# Shaping a minibinder for a DUF5615 protein

The target is a DUF5615 domain-containing protein from Cytophagales.

Target sequence: MKFIVDECTGPRVADWLIEKGFDVFSVFRQGRGMKDIQILQKATEEQRIIITNDRDFGELIFKTGLPHKGVIFMRLKDETSGNKVEILSRFFETNIDLINNVNFIVVTEESIRVRMIRKV

Starting binder: NVFEYLFELLINGSDEILEQIENNPEIFVKEVFEKGKDKLSKEEKEKRDKLFLKYFGNEEKALKAYLKYQ

Predicted starting complex, target first:
């Protein structure tokens, strides 16, 4: 699986994914200053799953309707990098198949919401 | 605007509300889309309908609701 981690989500999440053996583009480390539409285009072209906690970016992805490989939108009360990694680790342990199925996934400390992307 | 409302519902809506929409999309389409349709272009209405189906649909029920309002 390939990922792109937006700048706001931060490099510790990207580093954790690299440690798990995934192909990761870290916007913070490798694409600092990339605009949201550029990140979305790169994710589409390279078939990367997007990880973000940025509401404006999540809304852009939603509103554009552009094809993407999948989205993990983190809506967390505790936005420390340690909590981000802990929540994602828990989600990955039990839900890896959902990540691979081109879904829009909302993750909180309490729950996981999956919206399957359907052809129209 | 309807697009901000749909996104807010996607990320912050309760599971009960989202389940109600998935099970009974026709009510939601009538109440939300019909009240706002005069303010949207044809292209915007098509985009709204596609986004609703894509993110909120029970596949069978959402398709039926979508076809009724074509």
């Amino acid at each position: 699986m390939k990922f792109i981690v937006d700048e706001c989500t931060g490099p510790r999440v990207a580093d954790w994914l690299i440690e798990k053996g995934f192909d990761v583009f870290s916007v913070f480390r490798q694409g600092r200053g990339m605009k949201d539409i550029q990140i979305l285009q790169k994710a589409t072209e390279e078939q990367r799953i997007i990880i973000t906690n940025d509401r404006d970016f999540g809304e852009l992805i939603f509103k554009t309707g552009l094809p993407h490989k999948g989205v993990i939108f983190m809506r967390l009360k505790d936005e420390t990098s340690g909590n981000k990694v802990e929540i994602l680790s828990r989600f990955f342990e039990t839900n890896i198949d959902l990540i691979n199925n081109v879904n829009f996934i909302v993750v909180t400390e309490e729950s996981i919401r999956v919206r399957m992307i359907r052809k129209v | 605007n309807v697009f901000e409302y749909l996104f807010e519902l996607l990320i912050n809506g309760s599971d009960e509300i989202l389940e109600q929409i998935e099970n009974n999309p026709e009510i939601f389409v009538k109440e939300v889309f019909e009240k706002g349709k005069d303010k949207l272009s044809k292209e915007e209405k098509e985009k709204r309908d596609k986004l609703f189906l894509k993110y909120f649909g029970n596949e069978e029920k959402a398709l039926k609701a979508y076809l009724k309002y074509q």

Every structure here, and every gain, loss or tie in binding, is computed rather than measured.

## Helices 1 and 4 and the nearby loops

Which binds more strongly, the starting binder or a variant taking Leu53 to Lys in helix 4? The start does, by prediction, and remains the working design. Leu53 only grazes the target's Arg118, and the variant cannot be placed reliably. A lysine there might repel the arginine.

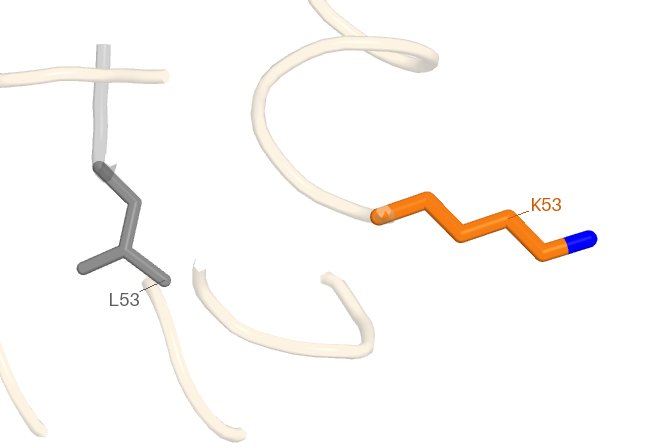
Leu53 to Lys, old binder overlaid on the new pose, with the old side chain gray, the new orange and no target residue (otherwise blue) close enough to draw. In every panel, a dashed line is a polar contact in that particular model; a bond that most other predictions lack is treated as absent in the text.

True or false: mutating the binder's Asn58 to Gly leaves binding about equal? True, as modelled, and the working design stands. Neither residue makes steady contact with the target from this loop.

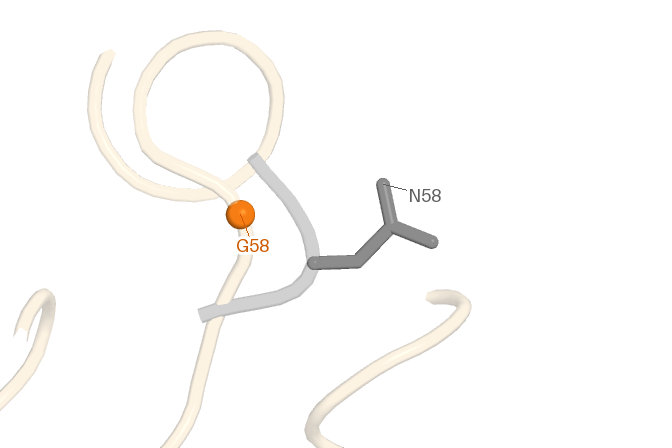
Asn58 to Gly, old binder overlaid on the new pose, with no target residue in range.

Does Phe7 to Trp, in the binder's helix 1, make the complex less stable? Yes, predicted stability falls. Phe7 lies against the target's Arg55, Gly58, Glu59 and Phe62, whereas the variant has no dependable pose. The larger ring may not fit along that helix.

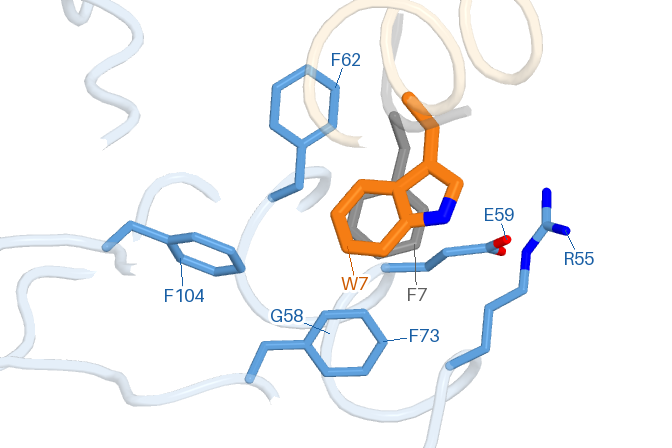
Phe7 to Trp, with target residues including Arg55, Gly58, Glu59 and Phe62.

What happens if we take the binder's Lys54 to Ile and Asn58 to Gly together? Predicted binding improves, and both enter the working design. Lys54 rested on the target's Ile117; Ile54 meets its Val120 and forms a backbone-to-backbone hydrogen bond with its Arg118, while binder Gly58 only skims the surface. Binder Ile11 also gains target Phe104, and binder Tyr55 hydrogen-bonds to target His68. Since the glycine alone was neutral, the hydrophobic isoleucine probably matters more.

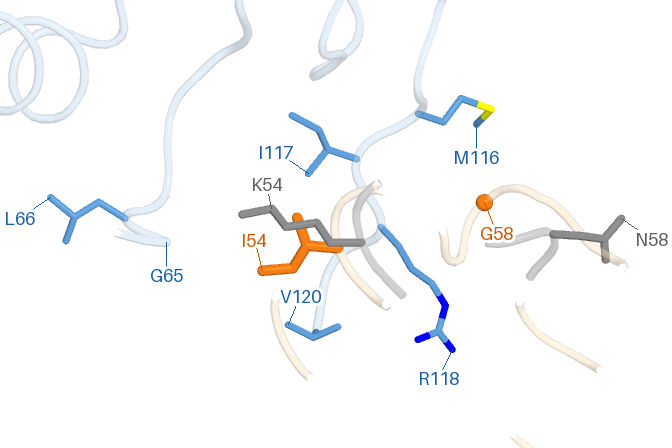
Lys54 to Ile and Asn58 to Gly, with target residues including Met116, Ile117, Arg118 and Val120.

Where should Leu6 to Val with Glu8 to Gln, both in the binder's helix 1, rank? Far below the working design in predicted binding. Leu6 touched the target's Phe62 and Glu8 formed a salt bridge with its Arg55; now no convincing arrangement emerges. Shorter reach, lost charge or both could be responsible.

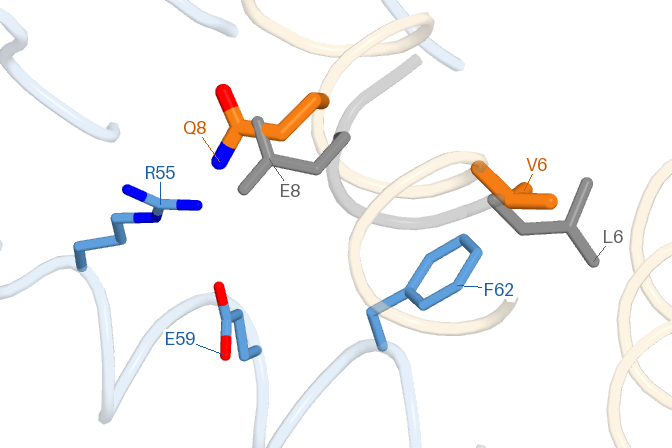
Leu6 to Val and Glu8 to Gln, with target Arg55, Glu59 and Phe62.

## Around the target's Phe62 and C-terminal tail

Which holds the target more tightly, the working design or its Leu51 to Tyr variant? The working design, by a wide computed margin. Leu51, in helix 4, sits against the target's Phe62, and with tyrosine the binder's placement becomes uncertain. A bulky ring with a polar tip probably suits this spot poorly.

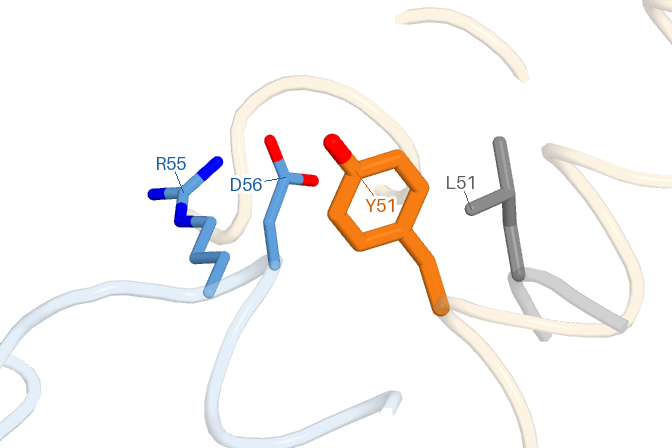
Leu51 to Tyr, old binder overlaid on the new pose, with target Arg55 and Asp56.

Is it true that taking the binder's Tyr55 to Gln makes little difference? No, predicted binding is far worse. This helix 4 tyrosine contacts the target's Phe62, Phe104 and Ile117 and hydrogen-bonds to its His68. The variant finds no clear pose, perhaps because polar glutamine cannot replace a ring among hydrophobic neighbours.

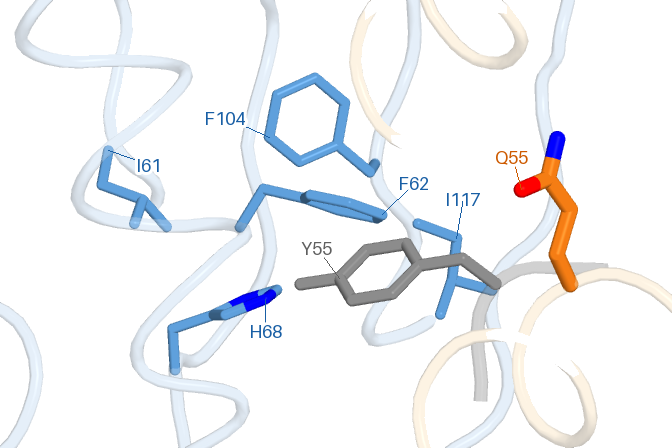
Tyr55 to Gln, with target Ile61, Phe62, His68, Phe104 and Ile117.

Does taking the same Tyr55 to Ile destabilize the association? Yes, the modelled complex is less stable. Of the tyrosine's target partners, isoleucine keeps only Phe62, and binder Ile54 loses target Arg118 and Val120. Hydrophobicity alone seems insufficient without the ring's reach and hydroxyl.

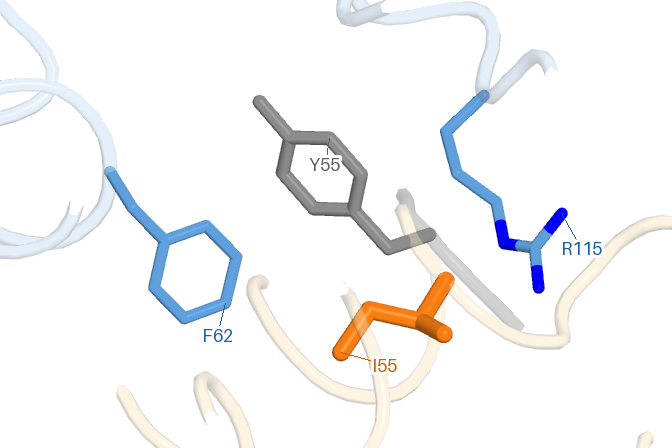
Tyr55 to Ile, old binder overlaid on the new pose, with target Phe62 and Arg115.

What becomes of binding if we mutate the binder's Leu53 to Gln? It is predicted to weaken. In the working design Leu53 now leans on the target's Val120, but glutamine finds no lasting partner. Binder Ile11 and Gly13 lose contacts too. Together with the lysine round, this suggests a preference for a nonpolar side chain.

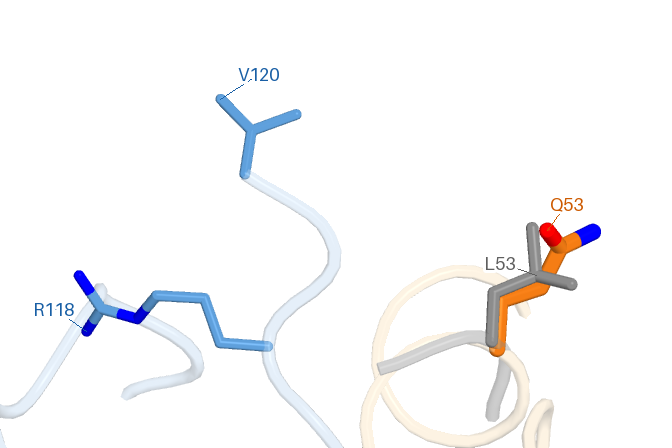
Leu53 to Gln, with target Arg118 and Val120.

How should a binder carrying Ile27 to Ser and Ile54 to Lys rank? Below the working design, by prediction, and without a trustworthy pose. Restoring lysine may undo the hold on the target's Arg118 and Val120. Ile27, in helix 3, has no steady target contact but could support the fold, so this round cannot separate the two.

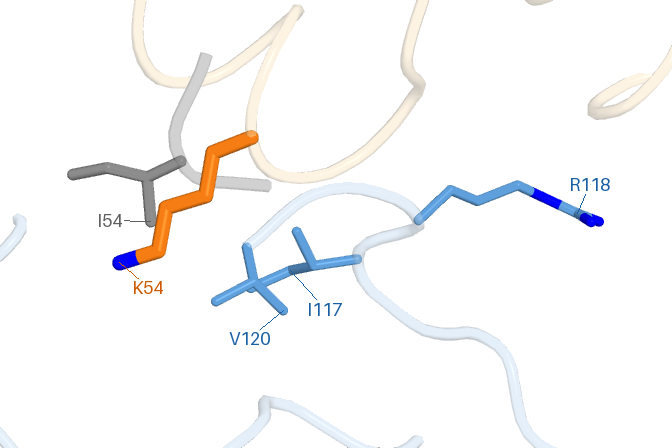
Ile54 to Lys, with target Ile117, Arg118 and Val120.

Set the binder mutation Leu51 to Met against the working design: which binds more strongly? The working design is expected to. Leucine's contact with the target's Phe62 gives way to an uncertain complex. Methionine is also hydrophobic, so, recalling the tyrosine, leucine's compact branched shape may be what counts.

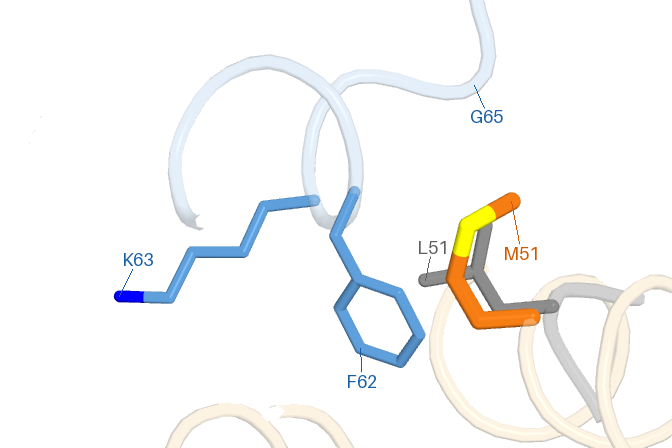
Leu51 to Met, with target Phe62, Lys63 and Gly65.

## Along the target's helix from Arg55 to Lys63

True or false: the binder does about equally well after Phe7 to Tyr? False; computed binding is far worse, with no reliable docking. Only a hydroxyl is added, but where phenylalanine fits against the target's helix, that group may lack room or a hydrogen-bond partner.

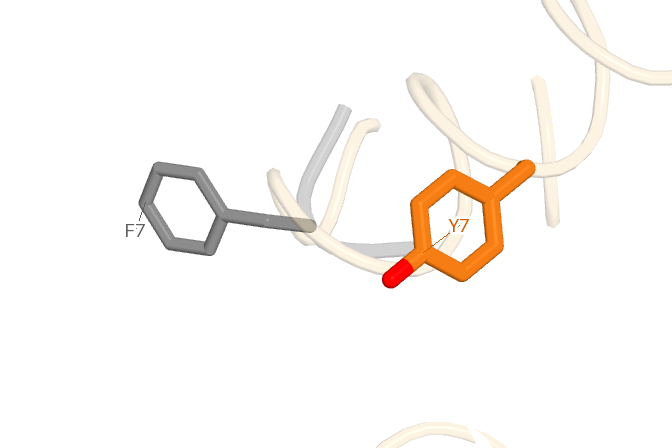
Phe7 to Tyr, old binder overlaid on the new pose, with no target residue near enough to draw.

Do the binder mutations Ile11 to Tyr and Gly57 to Glu loosen the complex? Yes, predicted stability drops sharply, and the pose is unresolved. Ile11, in helix 1, nestled among the target's Arg55, Phe73 and Phe104, with a backbone hydrogen bond to its Arg75; Gly57 merely brushed its Arg118. Tyrosine may crowd the first site, or glutamate may strain the glycine's loop.

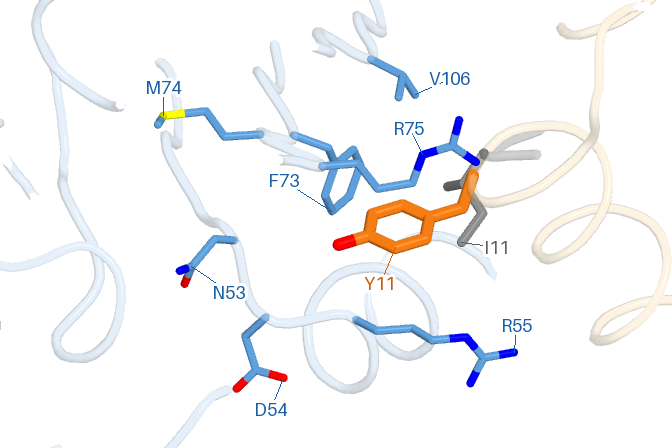
Ile11 to Tyr, with target residues including Arg55, Phe73, Arg75 and Val106.

What if we take the binder's Glu8 to Tyr and Tyr55 to Val? Modelled binding weakens. Tyr8 gives up the salt bridge to the target's Arg55 and makes no steady contact. Val55 keeps target Phe62 and adds a backbone hydrogen bond to target Arg115, but loses the tyrosine's other partners. Either mutation could explain the decline.

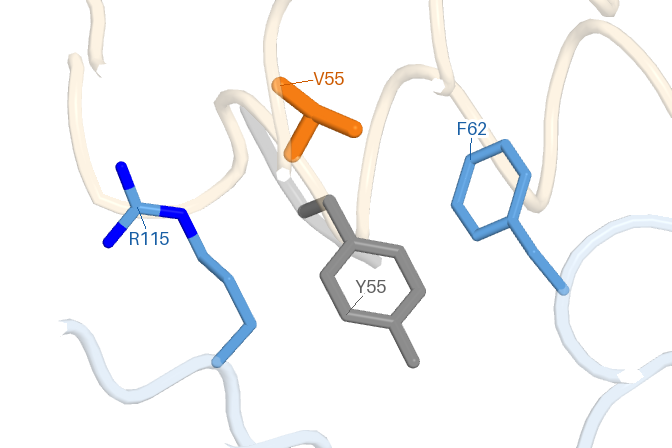
Tyr55 to Val, old binder overlaid on the new pose, with target Phe62 and Arg115.

Where does Lys47 to Glu, in the binder's helix 4, rank? Below the working design in predicted binding. Lysine hydrogen-bonds to the backbone of the target's Lys63, which glutamate hardly reaches, and binder Tyr55 loses its bond to target His68. The position probably needs a hydrogen-bond donor.

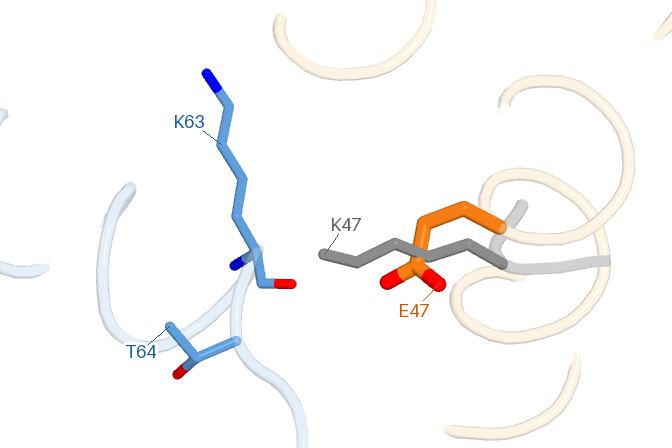
Lys47 to Glu, with target Lys63 and Thr64.

## The target's strand at Arg113

Which binds more strongly, the working design or a variant taking Gly13 to Pro, in the loop after helix 1? The variant is predicted to be far stronger and becomes the working design. Glycine's backbone hydrogen bond to the target's Arg113 gives way to proline packing against that residue. Binder Ile11, Leu18 and Ile54 gain contacts with target Val106, Arg113 and Gly65, respectively. Proline may also stiffen the loop in a useful shape.

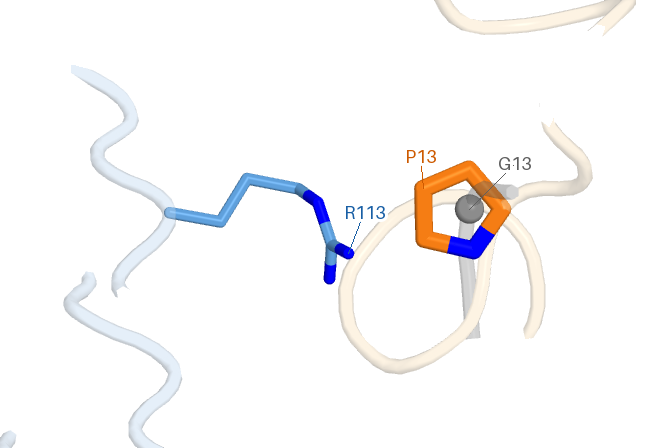
Gly13 to Pro, with target Arg113.

True or false: Leu18 to Asp, in the binder's helix 2, leaves binding about the same? False; predicted binding improves, and the mutation is kept. Leucine simply lay against the target's Arg113, whereas aspartate forms salt bridges with both Arg113 and Arg115. Binder Asp15 also pairs with target Arg113, and binder Pro13 reaches target Val106. Complementary charge appears to outweigh the packing lost at binder Phe3, Ile11 and Asn12.

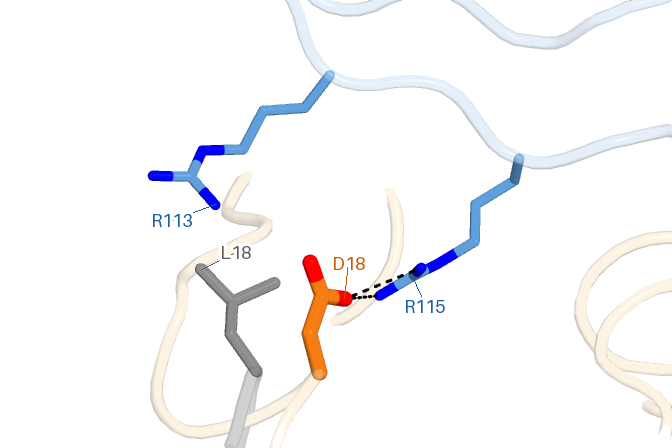
Leu18 to Asp, with target Arg113 and Arg115.

## The whole interface

The best design carries Gly13 to Pro, Leu18 to Asp, Lys54 to Ile and Asn58 to Gly. Its interface is confidently modelled, and it is predicted to bind far better than the start.

Final sequence: NVFEYLFELLINPSDEIDEQIENNPEIFVKEVFEKGKDKLSKEEKEKRDKLFLIYFGGEEKALKAYLKYQ

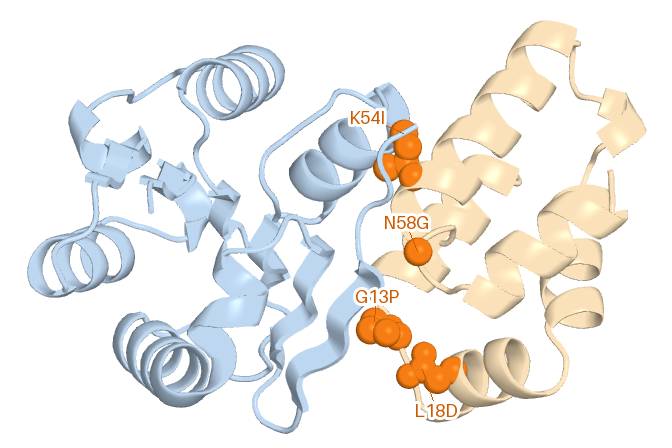
The final complex, target pale blue and binder pale orange, with side chains that differ from the start as orange spheres.

So what does this target want? The predictions favor a closely fitted hydrophobic core, with binder Leu6, Phe7, Leu10, Ile11, Leu51 and Tyr55 covering the target's Phe62, Phe73 and Phe104, supported by hydrogen bonds from binder Tyr55 and Lys47. Around it, they favor nonpolar side chains at binder positions 53 and 54, proline at 13, and aspartate at 18 facing the target's Arg113 and Arg115. Binder Glu8 looks worth keeping opposite target Arg55, though it is never mutated alone.

The predictions argue against larger rings at binder position 7, tyrosine or methionine at 51, smaller nonaromatic residues at 55, polar residues at 53 and a reversed charge at 47.